# Tuning a helical minibinder against a bacteriocin immunity protein

The starting design was a 94-residue minibinder that laid two helices across a largely helical face of its target, a bacteriocin immunity protein from Lactobacillaceae. All structures and binding effects here were computed, not measured.

Target sequence: MSIFKKNKKEELLKFKEEHPNLNDAEKNLILDTVKRINELKTSQDKEILAIIHSLRNLSIYGQLSKDGRILLKKLQRDQWLWGLLNSVVLHDGS

Starting design: SEKERLESERAQLRAMYSIAEKAYKKVSAKANETAKKIARMVAAAGPGDEEKLKKIRQTTNYRTLLQDDLAMISKVMGELRILIRITEEAIAKA

The binder's first helix covered the target's hydrophobic W80, L84 and V88. Its second ran from target I60 and Y61 to W80 and L81, pairing acidic side chains with target R56, R69 and R77 along the way. Each variant was built on the best design so far, called the reference.

## 1. D69->N, K75->Y, V76->I

On the second helix, D69 formed a salt bridge with target R56, K75 had no regular partner, and V76 rested against target W80 and L81. With these mutations, predicted binding stayed about level, so the start remained the reference. N69 hydrogen-bonded to target Q76 instead, Y75 grazed R77, and I76 kept valine's partners. Small gains and losses may have cancelled.

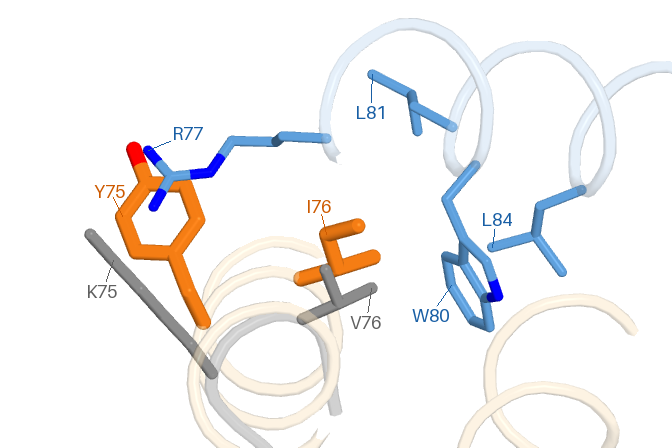
V76->I and K75->Y near target R77, W80, L81 and L84, with old side chains gray, new ones orange and target residues blue. Dashes in these pictures mark polar contacts in a single prediction; the text goes by what most predictions agree on, which may be fewer bonds.

## 2. T64->K

Binder T64 only brushed target R69. Relative to the reference, lysine left the modelled association essentially unaltered and was not kept. K64 found no lasting contact, suggesting that this position contributed little.

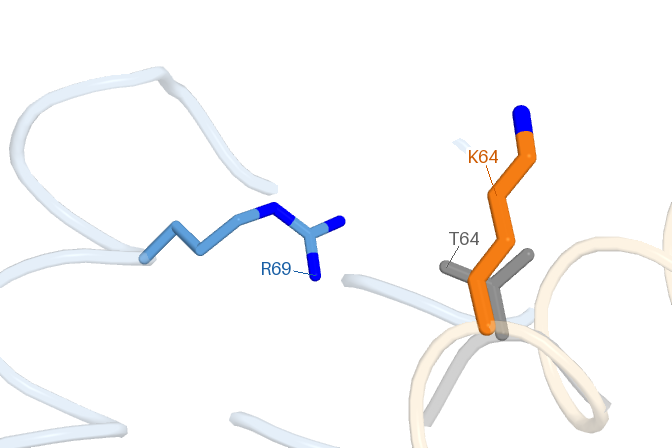
T64->K beside target R69.

## 3. L65->M

Binder L65 nestled against target R56, S59 and I60. The variant's predicted affinity was lower than the reference's. Methionine kept R56 and I60 but lost S59, so branched leucine probably filled this spot better.

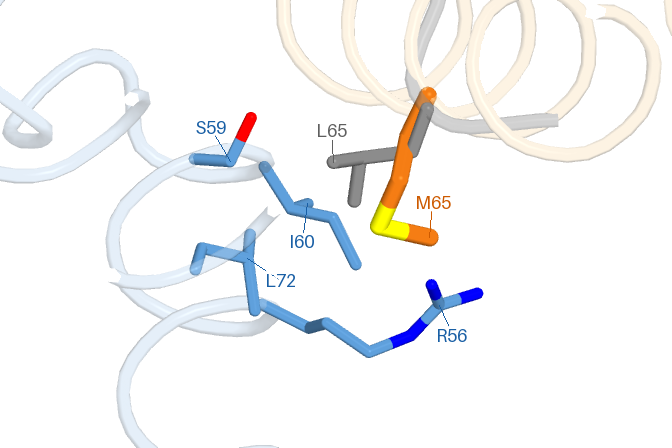
L65->M among target R56, S59, I60 and L72.

## 4. M16->F, A20->L, V76->E

Binder M16 lay against target L84 and V88, A20 against W80, and V76 against W80 and L81. Predicted binding fell sharply, and no reliable bound arrangement emerged. Crowding from larger side chains or a charge on the hydrophobic patch could each have been responsible.

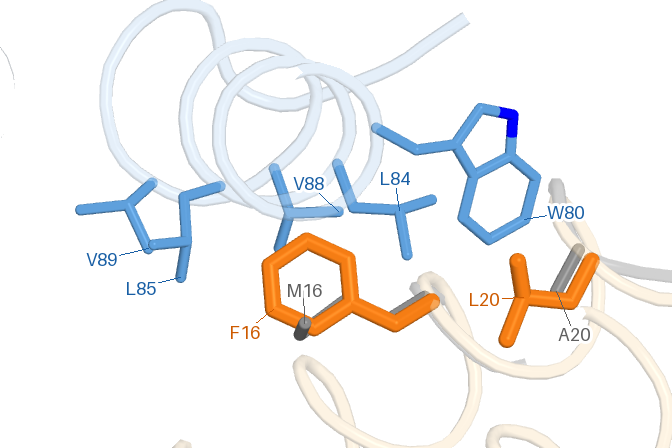
M16->F and A20->L, overlaid on the reference's pose near target W80, L84 and V88.

## 5. A20->H, Q58->R, K75->A

Binder A20 touched target W80, Q58 leaned on target Y61, and K75 was unengaged. Together, the mutations greatly weakened the computed association. The binder could not be placed with confidence. Histidine may have crowded W80, though its effect was not isolated.

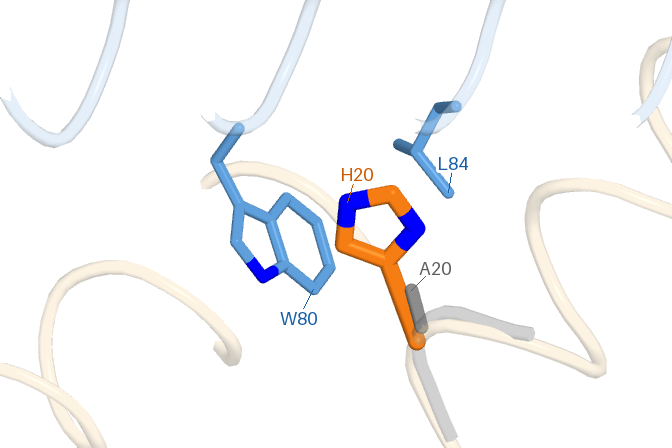
A20->H, overlaid on the reference's pose beside target W80 and L84.

## 6. N61->D

Binder N61 sat against target I60 and hydrogen-bonded to its backbone. Expected affinity was far lower for this variant, which had no trustworthy pose. Asparagine's amide can donate a hydrogen bond to a backbone carbonyl, whereas the similarly shaped, charged aspartate cannot, a plausible reason for the loss.

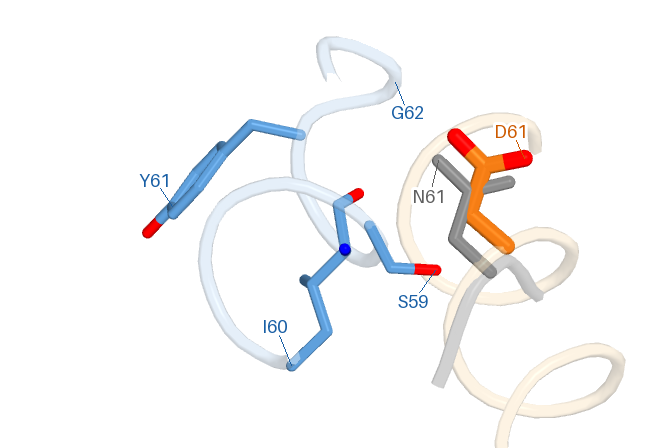
N61->D beside target S59, I60, Y61 and G62.

## 7. E2->L

E2, at the beginning of the binder's first helix, had no persistent contact with the target. Predicted binding went up with leucine, and this variant became the reference. L2 did not engage the target either, so the contacts did not explain the gain.

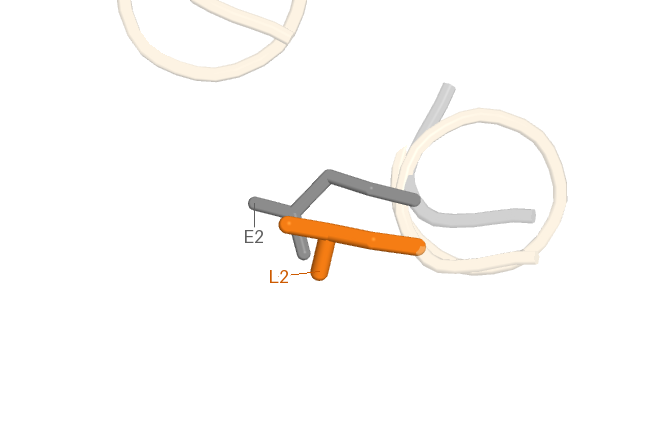
E2->L, with no target residue near enough to show.

## 8. A15->F, A20->V, D68->M

In the new reference, A15 skimmed target V88, A20 touched W80, and D68 paired with target R69 while resting on K73. The mutations weakened the modelled association. F15 reached target H91, V20 met W80 and L84, and M68 lay on L72 and K73. Binder A23 gained W80, but V76 lost W80 and L81. The new packing apparently could not offset that loss and the missing salt bridge.

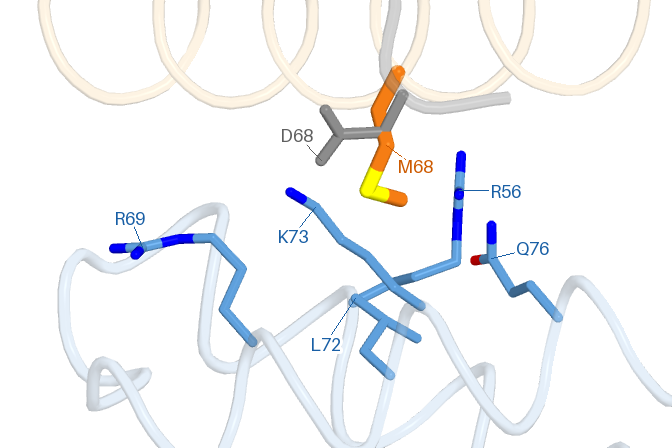
D68->M among target R56, R69, L72, K73 and Q76.

## 9. I19->Q, Q58->N, I73->A

Binder I19 covered target L84, Q58 touched I60 and Y61, and I73 pressed against W80. Computed affinity came out lower than the reference's. Q19 and A73 disengaged, and N58 kept only Y61. Binder A20, D68 and V76 also lost packing. Thinner hydrophobic coverage was a likely cause, but no single mutation could be blamed.

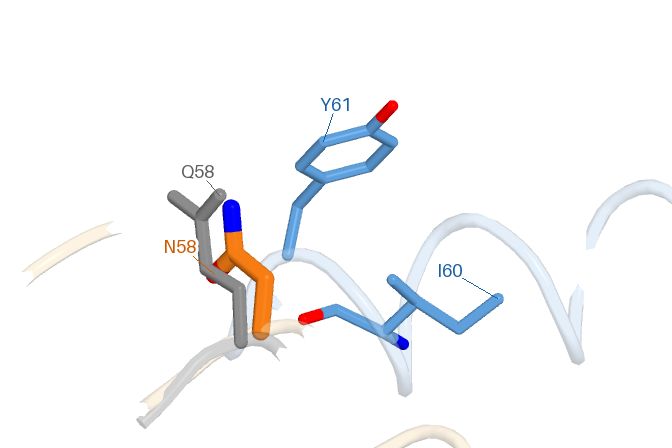
Q58->N near target I60 and Y61, with the old binder overlaid on the new pose.

## 10. Y62->E

Binder Y62 rested on target I60. With glutamate, predicted binding held about steady, and the reference stood. E62 still contacted I60, suggesting that the aromatic ring was dispensable.

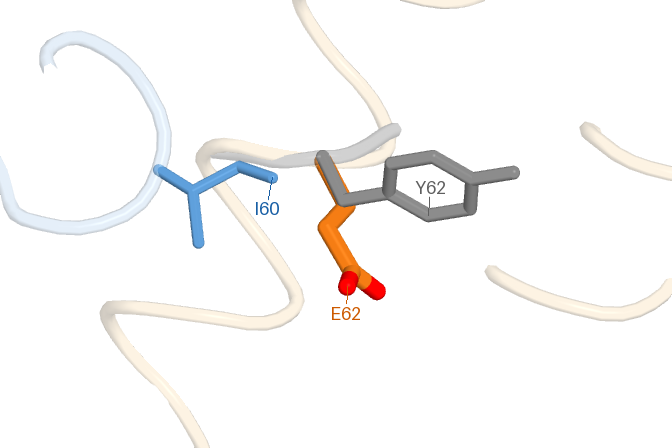
Y62->E beside target I60.

## 11. V76->F

Binder V76 sat against target W80 and L81. Phenylalanine weakened the predicted association. F76 kept those partners and reached target L84, while binder M16 lost L84 and M72 picked up target Q76. The ring may have displaced the first helix's packing, showing how an added contact can carry a cost.

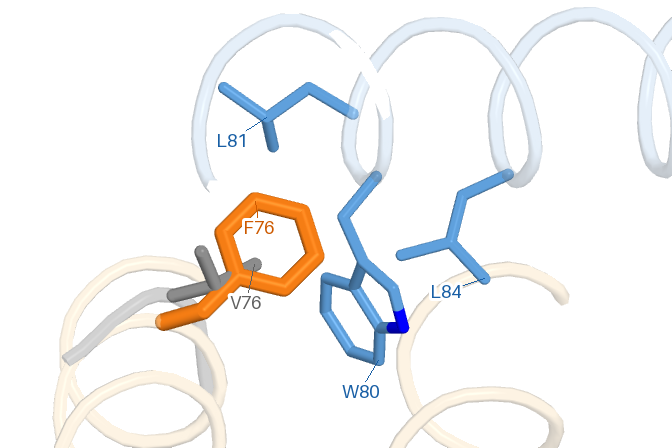
V76->F against target W80, L81 and L84.

## 12. A15->V, N61->R, L65->M

Binder A15 grazed target V88, N61 hydrogen-bonded to the backbone of S59 and I60, and L65 contacted R56, S59 and I60. This variant's expected affinity was far lower. V15 still only grazed V88. R61 kept the I60 bond and reached target G62, but both R61 and M65 lost S59. Elsewhere, packing shifted, with binder A20 and V76 leaving W80. L65->M had already hurt alone, and replacing N61 plausibly compounded it.

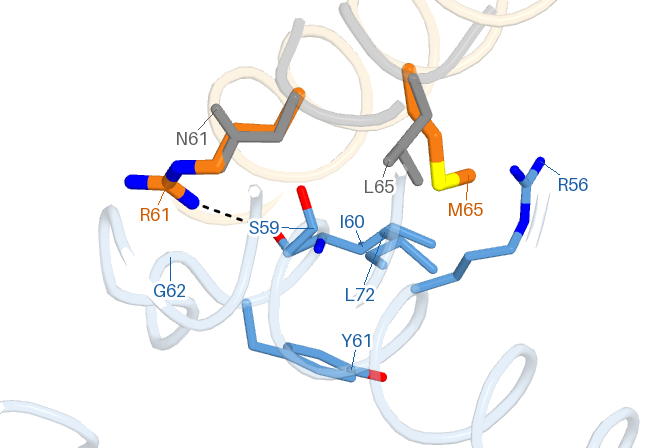
N61->R and L65->M near target R56, S59, I60 and G62.

## 13. A20->P, Y62->Q, D68->V

Binder A20 touched target W80, Y62 lay on I60, and D68 engaged R69 and K73. Modelled binding dropped steeply, leaving no dependable pose to inspect. Proline may have distorted the first helix, and valine could not have preserved the salt bridge.

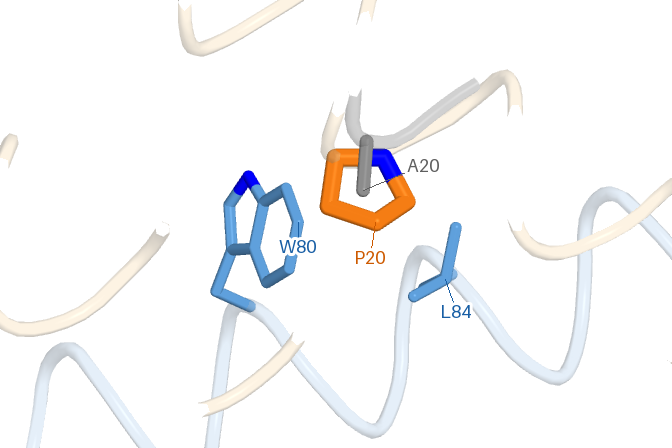
A20->P, overlaid on the reference's pose near target W80 and L84.

## 14. A23->Q, N32->D, Y62->Q

Binder A23 just reached target W80, N32 had no stable target contact, and Y62 rested on I60. These mutations strengthened the predicted association, and all joined the reference. Q23 lay against W80 and hydrogen-bonded to it, D32 stayed unengaged, and Q62 only brushed I60. Glutamine can accept a hydrogen bond from tryptophan's ring NH, making Q23 a plausible contributor, though it was never tested alone.

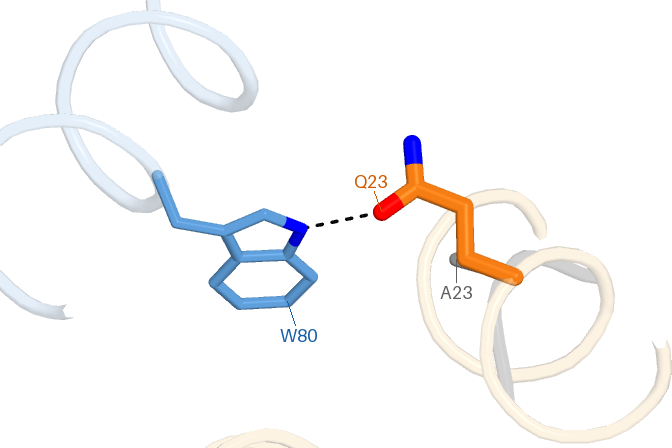
A23->Q beside target W80.

## 15. E9->I, D68->E, K75->D

Binder E9 and K75 lacked steady partners, while D68 paired with target R69 and leaned on K73. Computed affinity was higher, and this variant became the reference. E68 formed salt bridges with both R69 and K73, I9 and D75 stayed unengaged, and binder D69 lost a hydrogen bond to target Q76. Glutamate's longer reach may have helped, as may the extra negative charge near a basic surface.

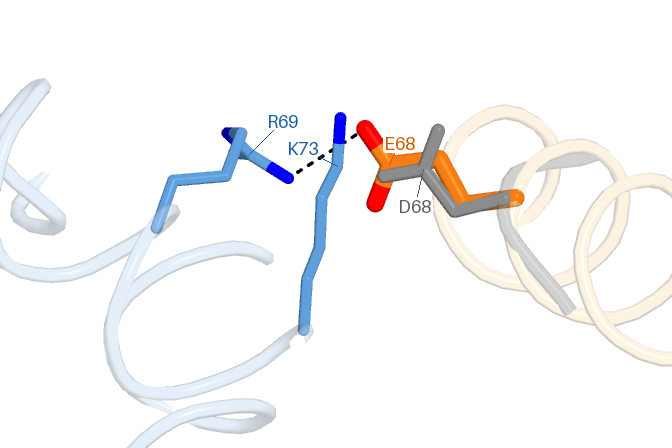
D68->E with target R69 and K73.

## 16. Q12->E, I19->V, Q62->V

Binder Q12 contacted target V88, I19 covered L84, and Q62 now rested on I60. Predicted binding stayed roughly where it was, so the reference was retained. E12 skimmed target V88 and V89, while V19 and V62 kept their positions' partners. Smaller hydrophobic side chains seemed adequate there.

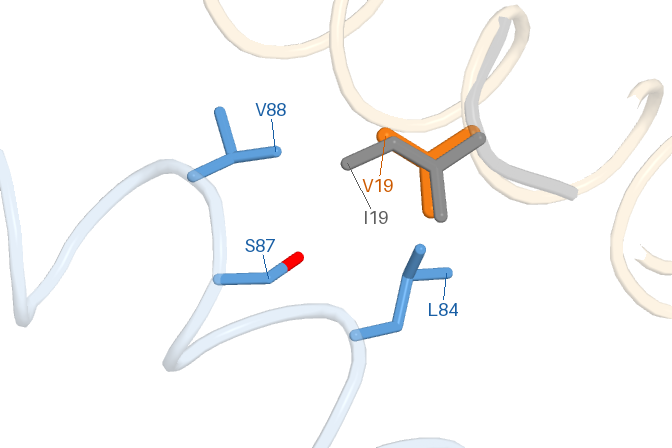
I19->V near target L84, S87 and V88.

## The final design

The best design was variant 15, carrying E2->L, E9->I, A23->Q, N32->D, Y62->Q, D68->E and K75->D. It was predicted to bind far better than the start, with a confidently modelled interface.

Final sequence: SLKERLESIRAQLRAMYSIAEKQYKKVSAKADETAKKIARMVAAAGPGDEEKLKKIRQTTNQRTLLQEDLAMISDVMGELRILIRITEEAIAKA

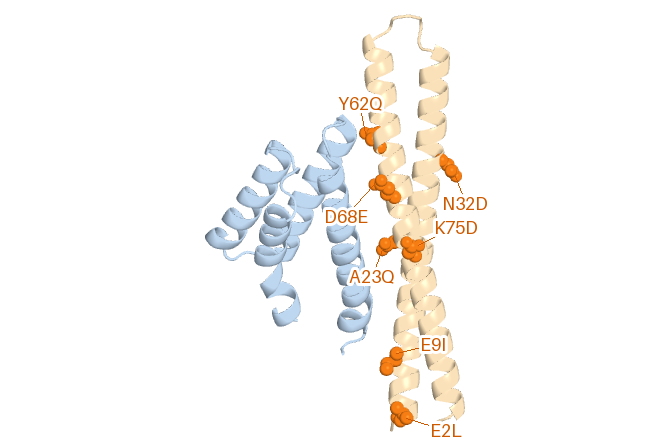
The final complex, with the target pale blue, the binder pale orange and side chains that differ from the start as orange spheres.

## What this target wants

The predictions favored close hydrophobic coverage of target W80, L81, L84 and V88, supplied by binder A15, M16, I19, A20, M72, I73 and V76, with Q23 adding a hydrogen bond to W80. Around target S59 and I60, they favored asparagine at binder position 61 to bond with the backbone and leucine at 65, while position 62 was permissive. The best design met the target's basic residues with acids: E68 for R69 and K73, D69 for R56, and E79 for R77.

The clearest things to avoid, each predicted to weaken binding alone, were aspartate at binder position 61, methionine at 65 and phenylalanine at 76. Replacing A20, removing the acid at 68, putting a charge at 76, or stripping hydrophobic bulk from 19 and 73 also accompanied poorer predictions, but these were tried only alongside other mutations.